User: The target is a dienelactone hydrolase family protein from Pseudomonadota.

Target sequence: MNEQTSGWIRLRAADGHGFRAYHAPARGEEIGRILLAPEIFGINRHIRAVCDGFAADGYRVVAPDLFERAEPAVELAYDEAGVARGRALKGRVSTDDALLDLTAALDALGGAAAMVGYCWGGSLTWMAAARLPLRAAIGYYGGDIGKNLDASPRAPTLLHFGEQDHAIPLSVAEAVRARHPTVAVHLYPAGHGFNCDERGSHHPASAALARTRTLGLLRAVF

Starting minibinder: MSGYSREELRRRLRALFSSRDEDIKDFVDELFAGSEDEELRETAKEVMAQLIKNFRNFYEKNRDNPEAFEEALRQLAQWIRAYLRLVR

Co-folded model of the target and the binder:
């Protein structure tokens, strides 16, 4: 794999599981490193573009293919069948197994990375912030955060939620702020997946503002 | 530019526990007044104001746990110092 172009690398978790991860080398001078956790659609074209976008901002990015625990090379479309299959695959990957793979990806980044995650990856970012030595944690619309409020993030943590996200009640944002006063939470006039420009739920103004806030935290910790 | 030590930030933040939102805004404006990057400055001010207000509310509701307060205050000061590096 050419270190100047994005591509696939092979990693191995502590339990011996081998899996692929998407690697996007930083464009220009590397200013930081990102562990990126995907949605429930695998490391599809959108997630690769998100990785490449951070790489263009100067970050080395590694995104583990968390679905390889269940099935290799999954890439799903943003349609009803893709959602159904993605939910089924997520159900076959335990959080503990996902954290093993995320740990291996963090080690591949030299153990000094911030973590950014979307949807399921946003929930994993929340849980990882309590268990892994992250520089920062940024979660987008993490649906399982409300069920895991007892987790205590140990790094600066920033969460982005949509006000019209039918899977995530507004009370989740309020509960996070009340339980964890050092976790920053932002709400947007948008639905679930508002950052994804390949979905009908894409909300350009909210995605742009969330990106500005995400990049601000990334710059602060590197 | 004078830096804020961890202890100085913690002292200033404790003074804000009984303050109004306007005092929090004034403190945040003071912290980031020297920034040359307006977009990053406004983002930093917004996040810091939110966290200070969250912490003030947390203090009001959790007065019986001083260890949790000191840890949260230490973390808040770390947040502020991280963002202050952006505005130097």
């Amino acid at each position: 794999m050419n270190e100047q172009t994005s591509g696939w690398i092979r990693l191995r978790a502590a339990d011996g599981h081998g899996f692929r991860a998407y690697h996007a080398p930083a464009r220009g001078e590397e200013i930081g490193r990102i562990l990126l956790a995907p949605e429930i659609f695998g490391i599809n074209r959108h997630i690769r573009a998100v990785c490449d976008g951070f790489a263009a901002d100067g970050y080395r990015v590694v995104a583990p293919d968390l679905f390889e625990r269940a099935e290799p090379a999954v890439e799903l479309a943003y349609d009803e069948a893709g959602v159904a299959r993605g939910r089924a695959l997520k159900g076959r990957v335990s959080t503990d197994d996902a954290l093993l793979d995320l740990t291996a990806a963090l080690d591949a980044l030299g153990g000094a990375a911030a973590m950014v995650g979307y949807c399921w990856g946003g929930s994993l970012t929340w849980m990882a912030a309590a268990r892994l030595p992250l520089r920062a944690a940024i979660g987008y619309y993490g649906g399982d955060i409300g069920k895991n409020l007892d987790a205590s993030p140990r790094a600066p943590t920033l969460l982005h939620f949509g006000e019209q996200d039918h899977a995530i009640p507004l009370s989740v944002a309020e509960a996070v702020r009340a339980r964890h006063p050092t976790v920053a939470v932002h709400l947007y006039p948008a639905g679930h997946g508002f950052n994804c420009d390949e979905r009908g739920s894409h909300h350009p103004a909210s995605a742009a503002l969330a990106r500005t806030r995400t990049l601000g935290l990334l710059r602060a910790v590197f | 530019m004078s830096g804020y030590s961890r202890e100085e930030l913690r002292r200033r933040l404790r003074a804000l526990f009984s303050s109004r939102d306007e005092d929090i805004k004034d403190f945040v404006d003071e912290l980031f007044a020297g920034s040359e990057d307006e977009e990053l400055r406004e983002t930093a001010k917004e996040v810091m104001a939110q966290l200070i207000k969250n912490f003030r509310n947390f203090y009001e509701k959790n007065r019986d746990n001083p260890e949790a307060f000191e840890e949260a205050l230490r973390q808040l000061a770390q947040w502020i110092r991280a963002y202050l590096r952006l505005v130097r």

Reply: Every structure here is computed, and every binding outcome is inferred from those models rather than measured.

User: What happens with histidine in place of the binder's Leu51 and arginine in place of Ala72?

Reply: Leu51 rests on target Thr182, Val183 and Ala184, while Ala72 grazes target Pro181 and Thr182. The mutant is predicted to bind more weakly. It docks differently, and neither new residue keeps a steady contact. Losing leucine's nonpolar packing may be responsible, though arginine could contribute.

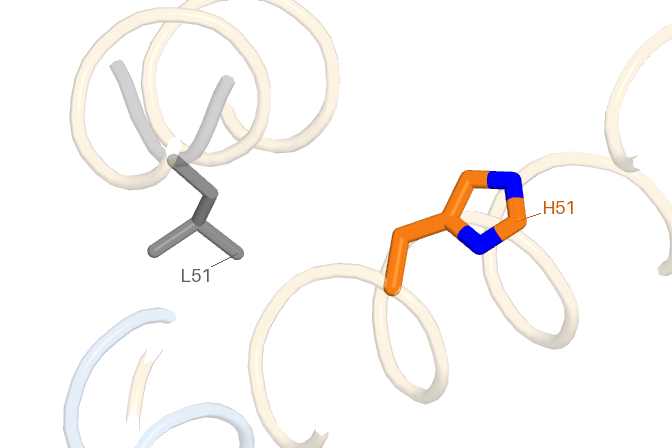
Histidine (orange) in place of Leu51 (gray) is shown with the binders overlaid and no target residue (otherwise blue) near enough to draw. Dashes in these pictures mark polar contacts in a single prediction; some don't hold up in repeat predictions, and the text doesn't count them.

User: And valine in place of Arg85?

Reply: Arg85 hydrogen-bonds to the backbone of target Ala220. Predicted affinity decreases sharply, and no reliable docking emerges. Valine's side chain cannot donate that bond, which probably anchors the end of the binder's fourth helix.

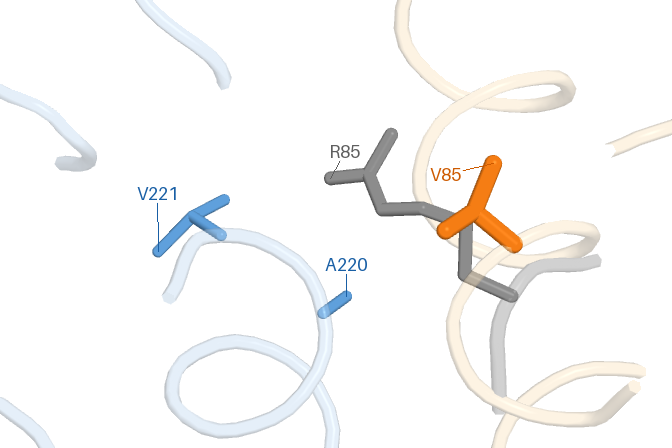
Valine in place of Arg85, beside target Ala220 and Val221.

User: What about leucine in place of Gln50, glycine for Ala72, glutamate for Leu76 and tryptophan for Tyr83?

Reply: Gln50 hydrogen-bonds to the target's Val185 backbone, Ala72 and Leu76 skim its Thr182, and Tyr83 covers its Leu217 and Ala220. The modelled interaction gets much weaker, with no convincing placement. A lost bond, a helix loosened by glycine, or added charge or bulk could each matter.

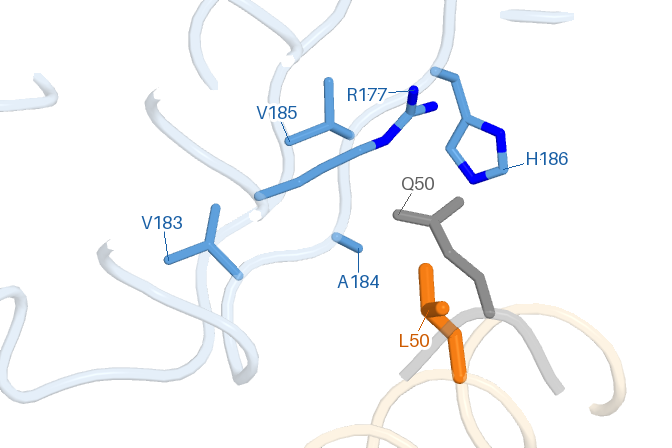
Leucine in place of Gln50, near target Val185 and His186.

User: Tyrosine in place of Leu40, with phenylalanine for Arg85?

Reply: Leu40 leans on target Arg219, next to Arg85's partner, target Ala220. Predicted affinity is far lower, and the binder's position is uncertain. Phenylalanine, like valine, cannot make arginine's hydrogen bond, which may be explanation enough.

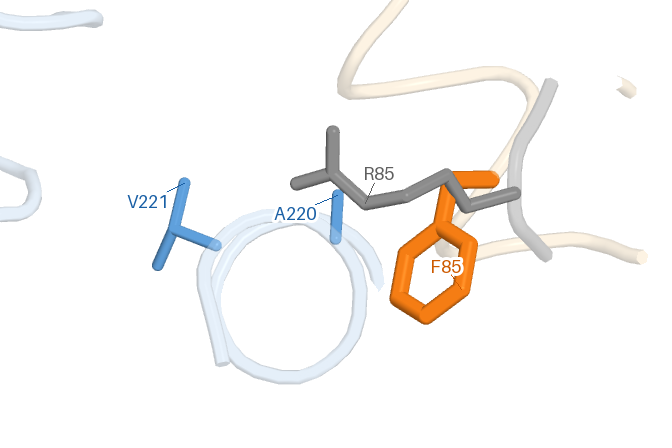
Phenylalanine in place of Arg85, superimposed near target Ala220 and Val221.

User: How does valine in place of Asn54 fare?

Reply: Asn54 lies against target Arg177 and Pro181. This mutant is predicted to bind much more weakly and finds no dependable fit. Valine probably suits the polar surroundings poorly, and its branching is unfavorable in a helix.

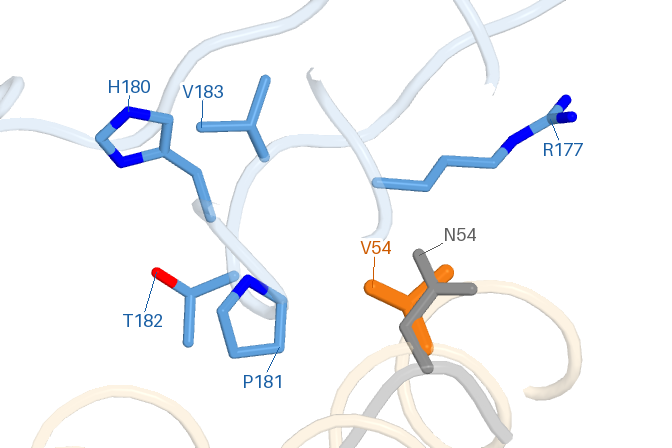
Valine in place of Asn54, superimposed near target Arg177 and Pro181.

User: Aspartate in place of Glu39, and histidine for Tyr83?

Reply: Glu39 touches target Thr212, and Tyr83 target Leu217 and Ala220. Predicted affinity decreases. Asp39 has no lasting contact, His83 keeps only Ala220, and the binder's Asp37 loses its salt bridge to target Arg219. The smaller side chains may lack the necessary reach.

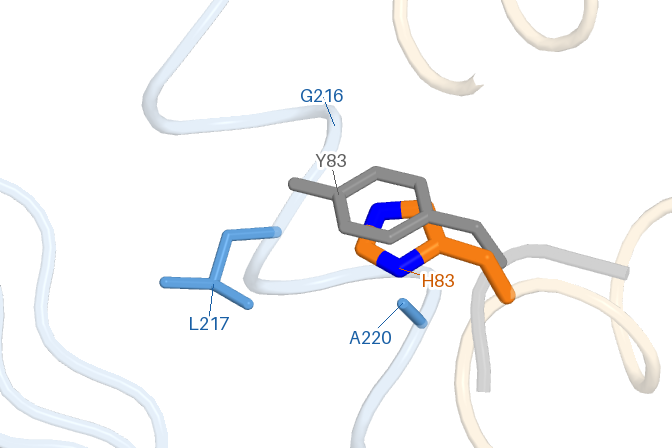
Histidine in place of Tyr83, beside target Leu217 and Ala220.

User: Phenylalanine in place of Leu40, and lysine for Tyr83?

Reply: Both original residues lie along one target helix, Leu40 at its Arg219 and Tyr83 at its Leu217 and Ala220. The modelled interaction gets far weaker, leaving no trustworthy arrangement. Lysine may put charge on a nonpolar patch, or phenylalanine may crowd the helix.

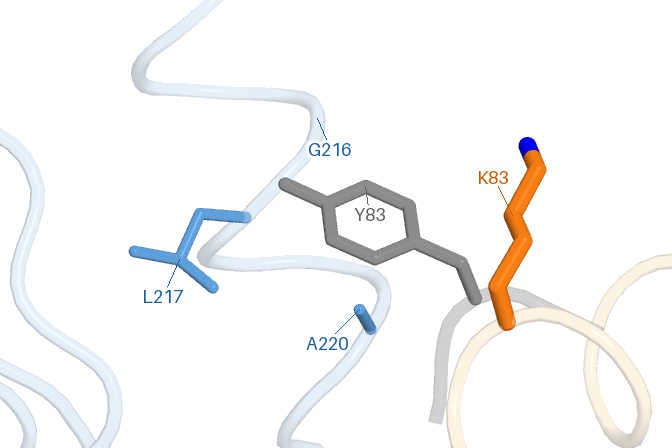
Lysine in place of Tyr83, superimposed near target Leu217 and Ala220.

User: What does leucine in place of Gln75 do?

Reply: Gln75 touches and hydrogen-bonds to target Thr182. The mutant is predicted to bind more tightly, so it replaces the starting design as the template for further swaps. Leu75 contacts target Arg154, Ala155 and Thr182, and the binder's Gln78 now meets target Pro156. Broader packing across two target loops apparently outweighs the lost bond.

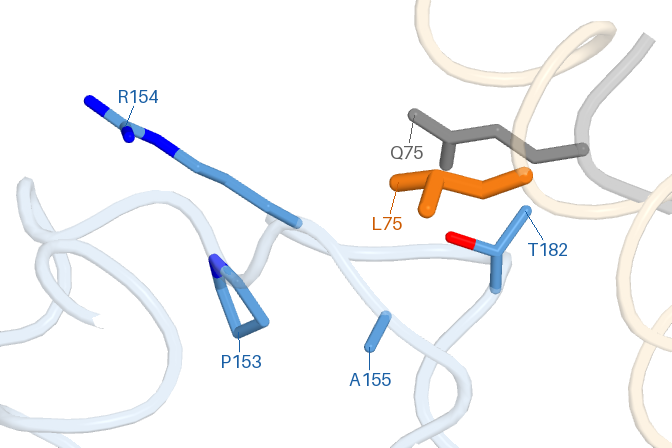
Leucine in place of Gln75, among target Arg154, Ala155 and Thr182.

User: And isoleucine in place of Thr43?

Reply: Thr43 sits against target Arg213. Predicted affinity is essentially unchanged, so the template keeps threonine. Ile43 touches target Thr212 instead, seemingly an even trade.

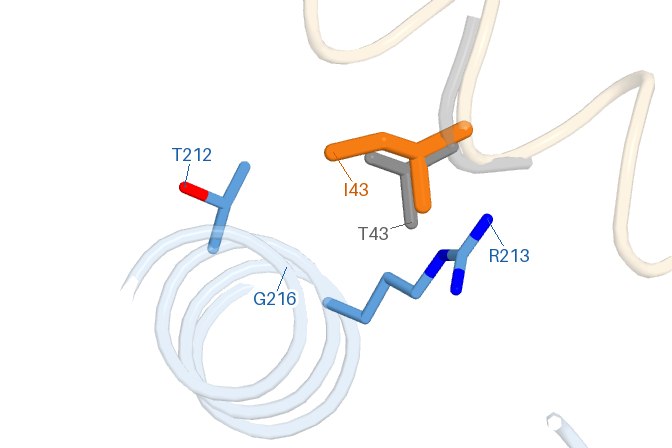
Isoleucine in place of Thr43, beside target Thr212 and Arg213.

User: What about valine in place of both Leu9 and Leu73, asparagine for Gln50 and phenylalanine for Tyr83?

Reply: Neither leucine steadily touches the target, Gln50 bonds to its Val185 backbone, and Tyr83 meets its Ala220. Predicted affinity is much lower. Phe83 retains Ala220, but Asn50 and the valines make no stable contact, and Thr43 leaves target Arg213. Asparagine is probably too short for the backbone bond, and the valines might disturb the binder's fold.

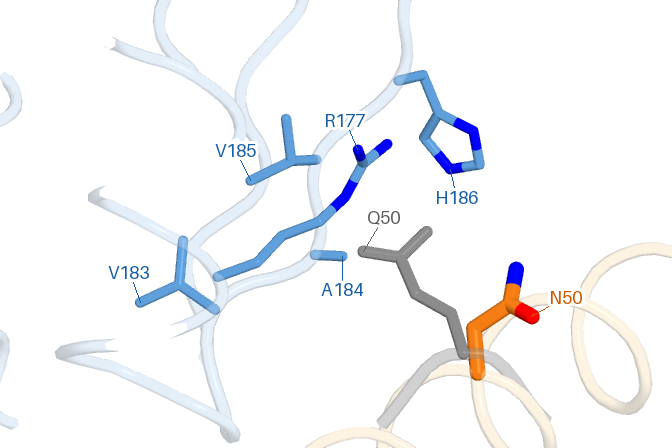
Asparagine in place of Gln50, near target Val185 and His186.

User: Arginine in place of Lys61, with isoleucine for Leu76?

Reply: Lys61 has no consistent target partner, and Leu76 only brushes target Thr182. The modelled interaction gets weaker. Yet Arg61 reaches target Ala178 and Ile76 settles against Thr182, so the contacts do not explain the result.

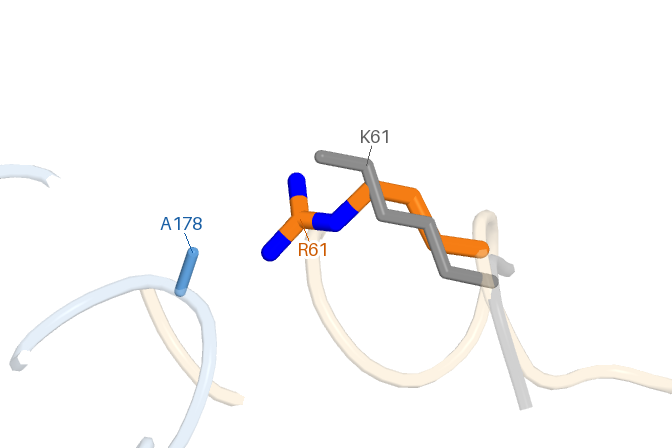
Arginine in place of Lys61, beside target Ala178.

User: Threonine in place of Leu51, tyrosine for Phe58, isoleucine for Leu76 and arginine for Trp79?

Reply: Leu51 covers target Thr182 through Ala184, Phe58 meets target Pro181, and Leu76 grazes Thr182. Trp79 spans target Pro156, Thr157, Ala184 and Leu217 and bonds to Thr182's backbone. Predicted affinity decreases steeply, with no credible docking. Polar and charged replacements at this largely nonpolar center are plausible causes, though no swap is isolated.

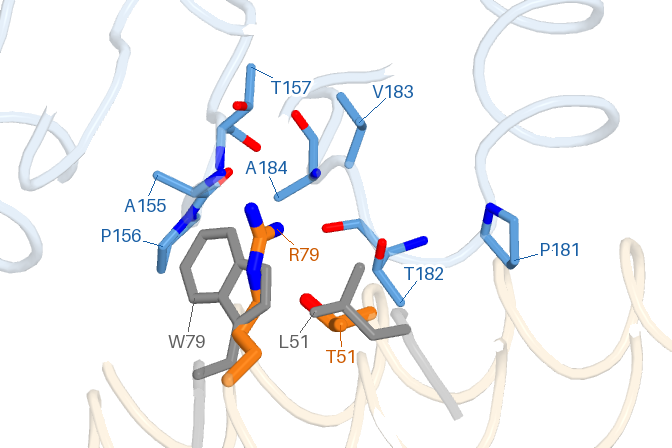
Arginine in place of Trp79 and threonine in place of Leu51, superimposed near target Pro156, Thr182 and Ala184.

User: Glutamine in place of Asn54, and leucine for Phe55?

Reply: Both template residues rest on target Pro181. Predicted affinity is higher, and both swaps enter the template. Each new residue keeps that contact, while Gln54 also hydrogen-bonds to target Arg177 and the backbones of target Pro181 and Val183. Its extra methylene likely brings the amide within reach, offering bonds valine could not, although Leu55 may share the credit.

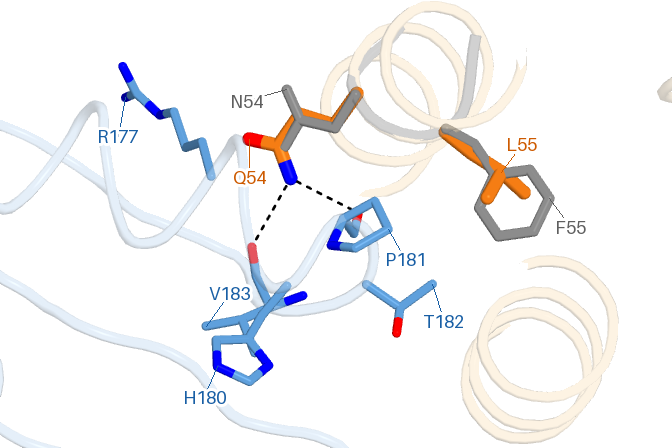
Glutamine in place of Asn54 and leucine in place of Phe55, beside target Arg177, Pro181 and Val183.

User: Isoleucine in place of Thr43, arginine for Lys61, serine for Ala72 and alanine for Leu86?

Reply: Thr43 meets target Arg213, Lys61 lacks a steady partner, Ala72 skims target Pro181 and Thr182, and Leu86 covers target Arg219 and Ala220. The modelled interaction gets stronger, and the template takes all four swaps. Ile43 contacts target Thr212, which the binder's Glu39 releases. Arg61 grazes target Ala178, Ser72 keeps alanine's faint contacts, and Ala86 retains only Ala220. These contacts offer no clear explanation, and isoleucine alone made little difference earlier.

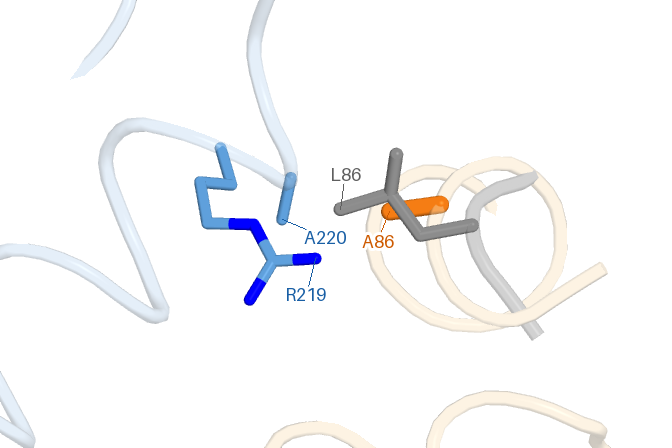
Alanine in place of Leu86, near target Arg219 and Ala220.

User: Alanine in place of Leu51, glutamate for both Arg61 and Gln78, and valine for Ala86?

Reply: Leu51 lies across the target's Thr182 through Ala184, Arg61 brushes its Ala178, Gln78 meets its Pro156, and Ala86 its Ala220. This mutant is predicted to bind far more weakly. The binder shifts, and none of the new residues holds a contact. Docking also changed in the His51 mutant, suggesting that leucine helps seat the binder.

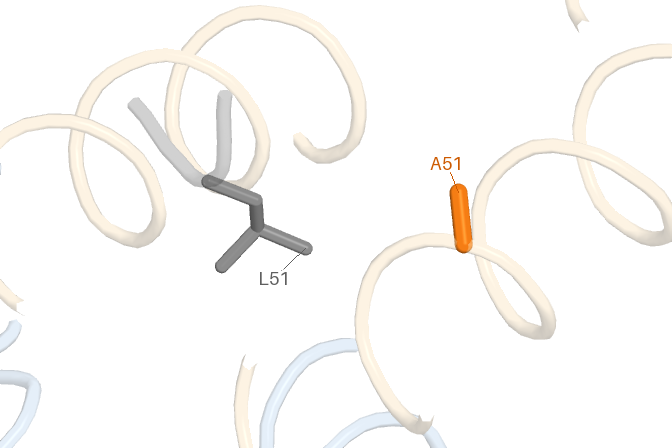
Alanine in place of Leu51, with the binders overlaid and no target residue near enough to draw.

User: Tyrosine in place of Glu46, serine for both Leu55 and Leu75, and phenylalanine for Trp79?

Reply: Glu46 touches the target's His186 and forms a salt bridge with its Arg213. Leu55 meets its Pro181, Leu75 its Arg154, Ala155 and Thr182, and Trp79 reaches from its Pro156 to its Leu217. Predicted affinity is far lower, without a well-defined complex. The swaps remove a charge, nonpolar surface and the ring NH that bonds to Thr182's backbone, any of which could matter.

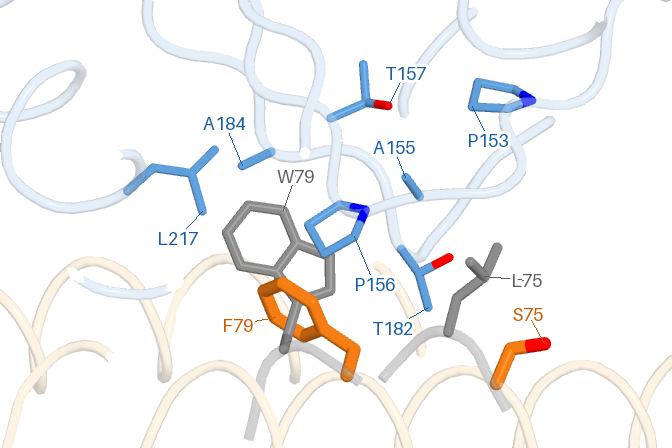
Phenylalanine in place of Trp79 and serine in place of Leu75, superimposed near target Pro156, Thr182 and Leu217.

User: Which design is best overall?

Reply: The template carrying Ile43, Gln54, Leu55, Arg61, Ser72, Leu75 and Ala86 is predicted to bind much more tightly than the starting design, with a confidently modelled interface.

Its sequence: MSGYSREELRRRLRALFSSRDEDIKDFVDELFAGSEDEELREIAKEVMAQLIKQLRNFYERNRDNPEAFEESLRLLAQWIRAYLRAVR

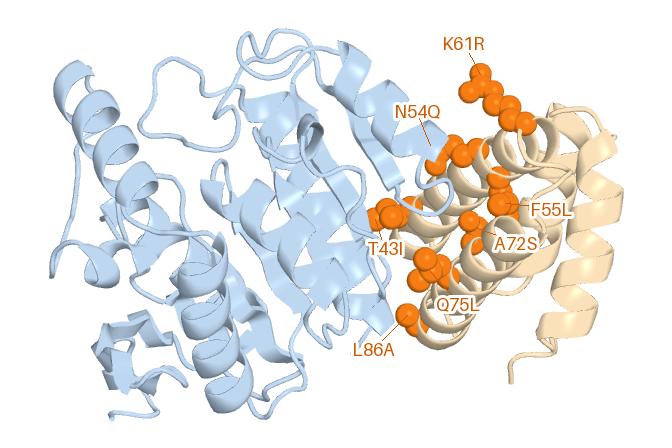
The whole complex shows the target in pale blue and the binder in pale orange, with side chains changed from the start as orange spheres.

User: What does this target want from a binder?

Reply: The predictions favor a nonpolar center on the binder's third and fourth helices. Leu51 and Trp79 cover the surface around target Thr182 and Ala184, Leu55 and Phe58 meet target Pro181, and Leu75 extends the packing to target Arg154 and Ala155. Only Leu75 is supported there by a single swap.

Around this center, they favor polar side chains with enough reach: glutamines at binder positions 50 and 54 for the target's exposed backbone, and acidic Asp37 and Glu46 opposite target Arg219 and Arg213. Near target Ala220, they favor keeping Tyr83 and Arg85, although arginine's starting hydrogen bond is not among the final contacts. Binder position 43 accepts threonine or isoleucine, and 86 tolerates alanine.

The predictions argue most directly against valine at binder positions 54 and 85. Combined swaps also caution against shortening Gln50, replacing Tyr83, or putting small or polar residues at 51 and 79.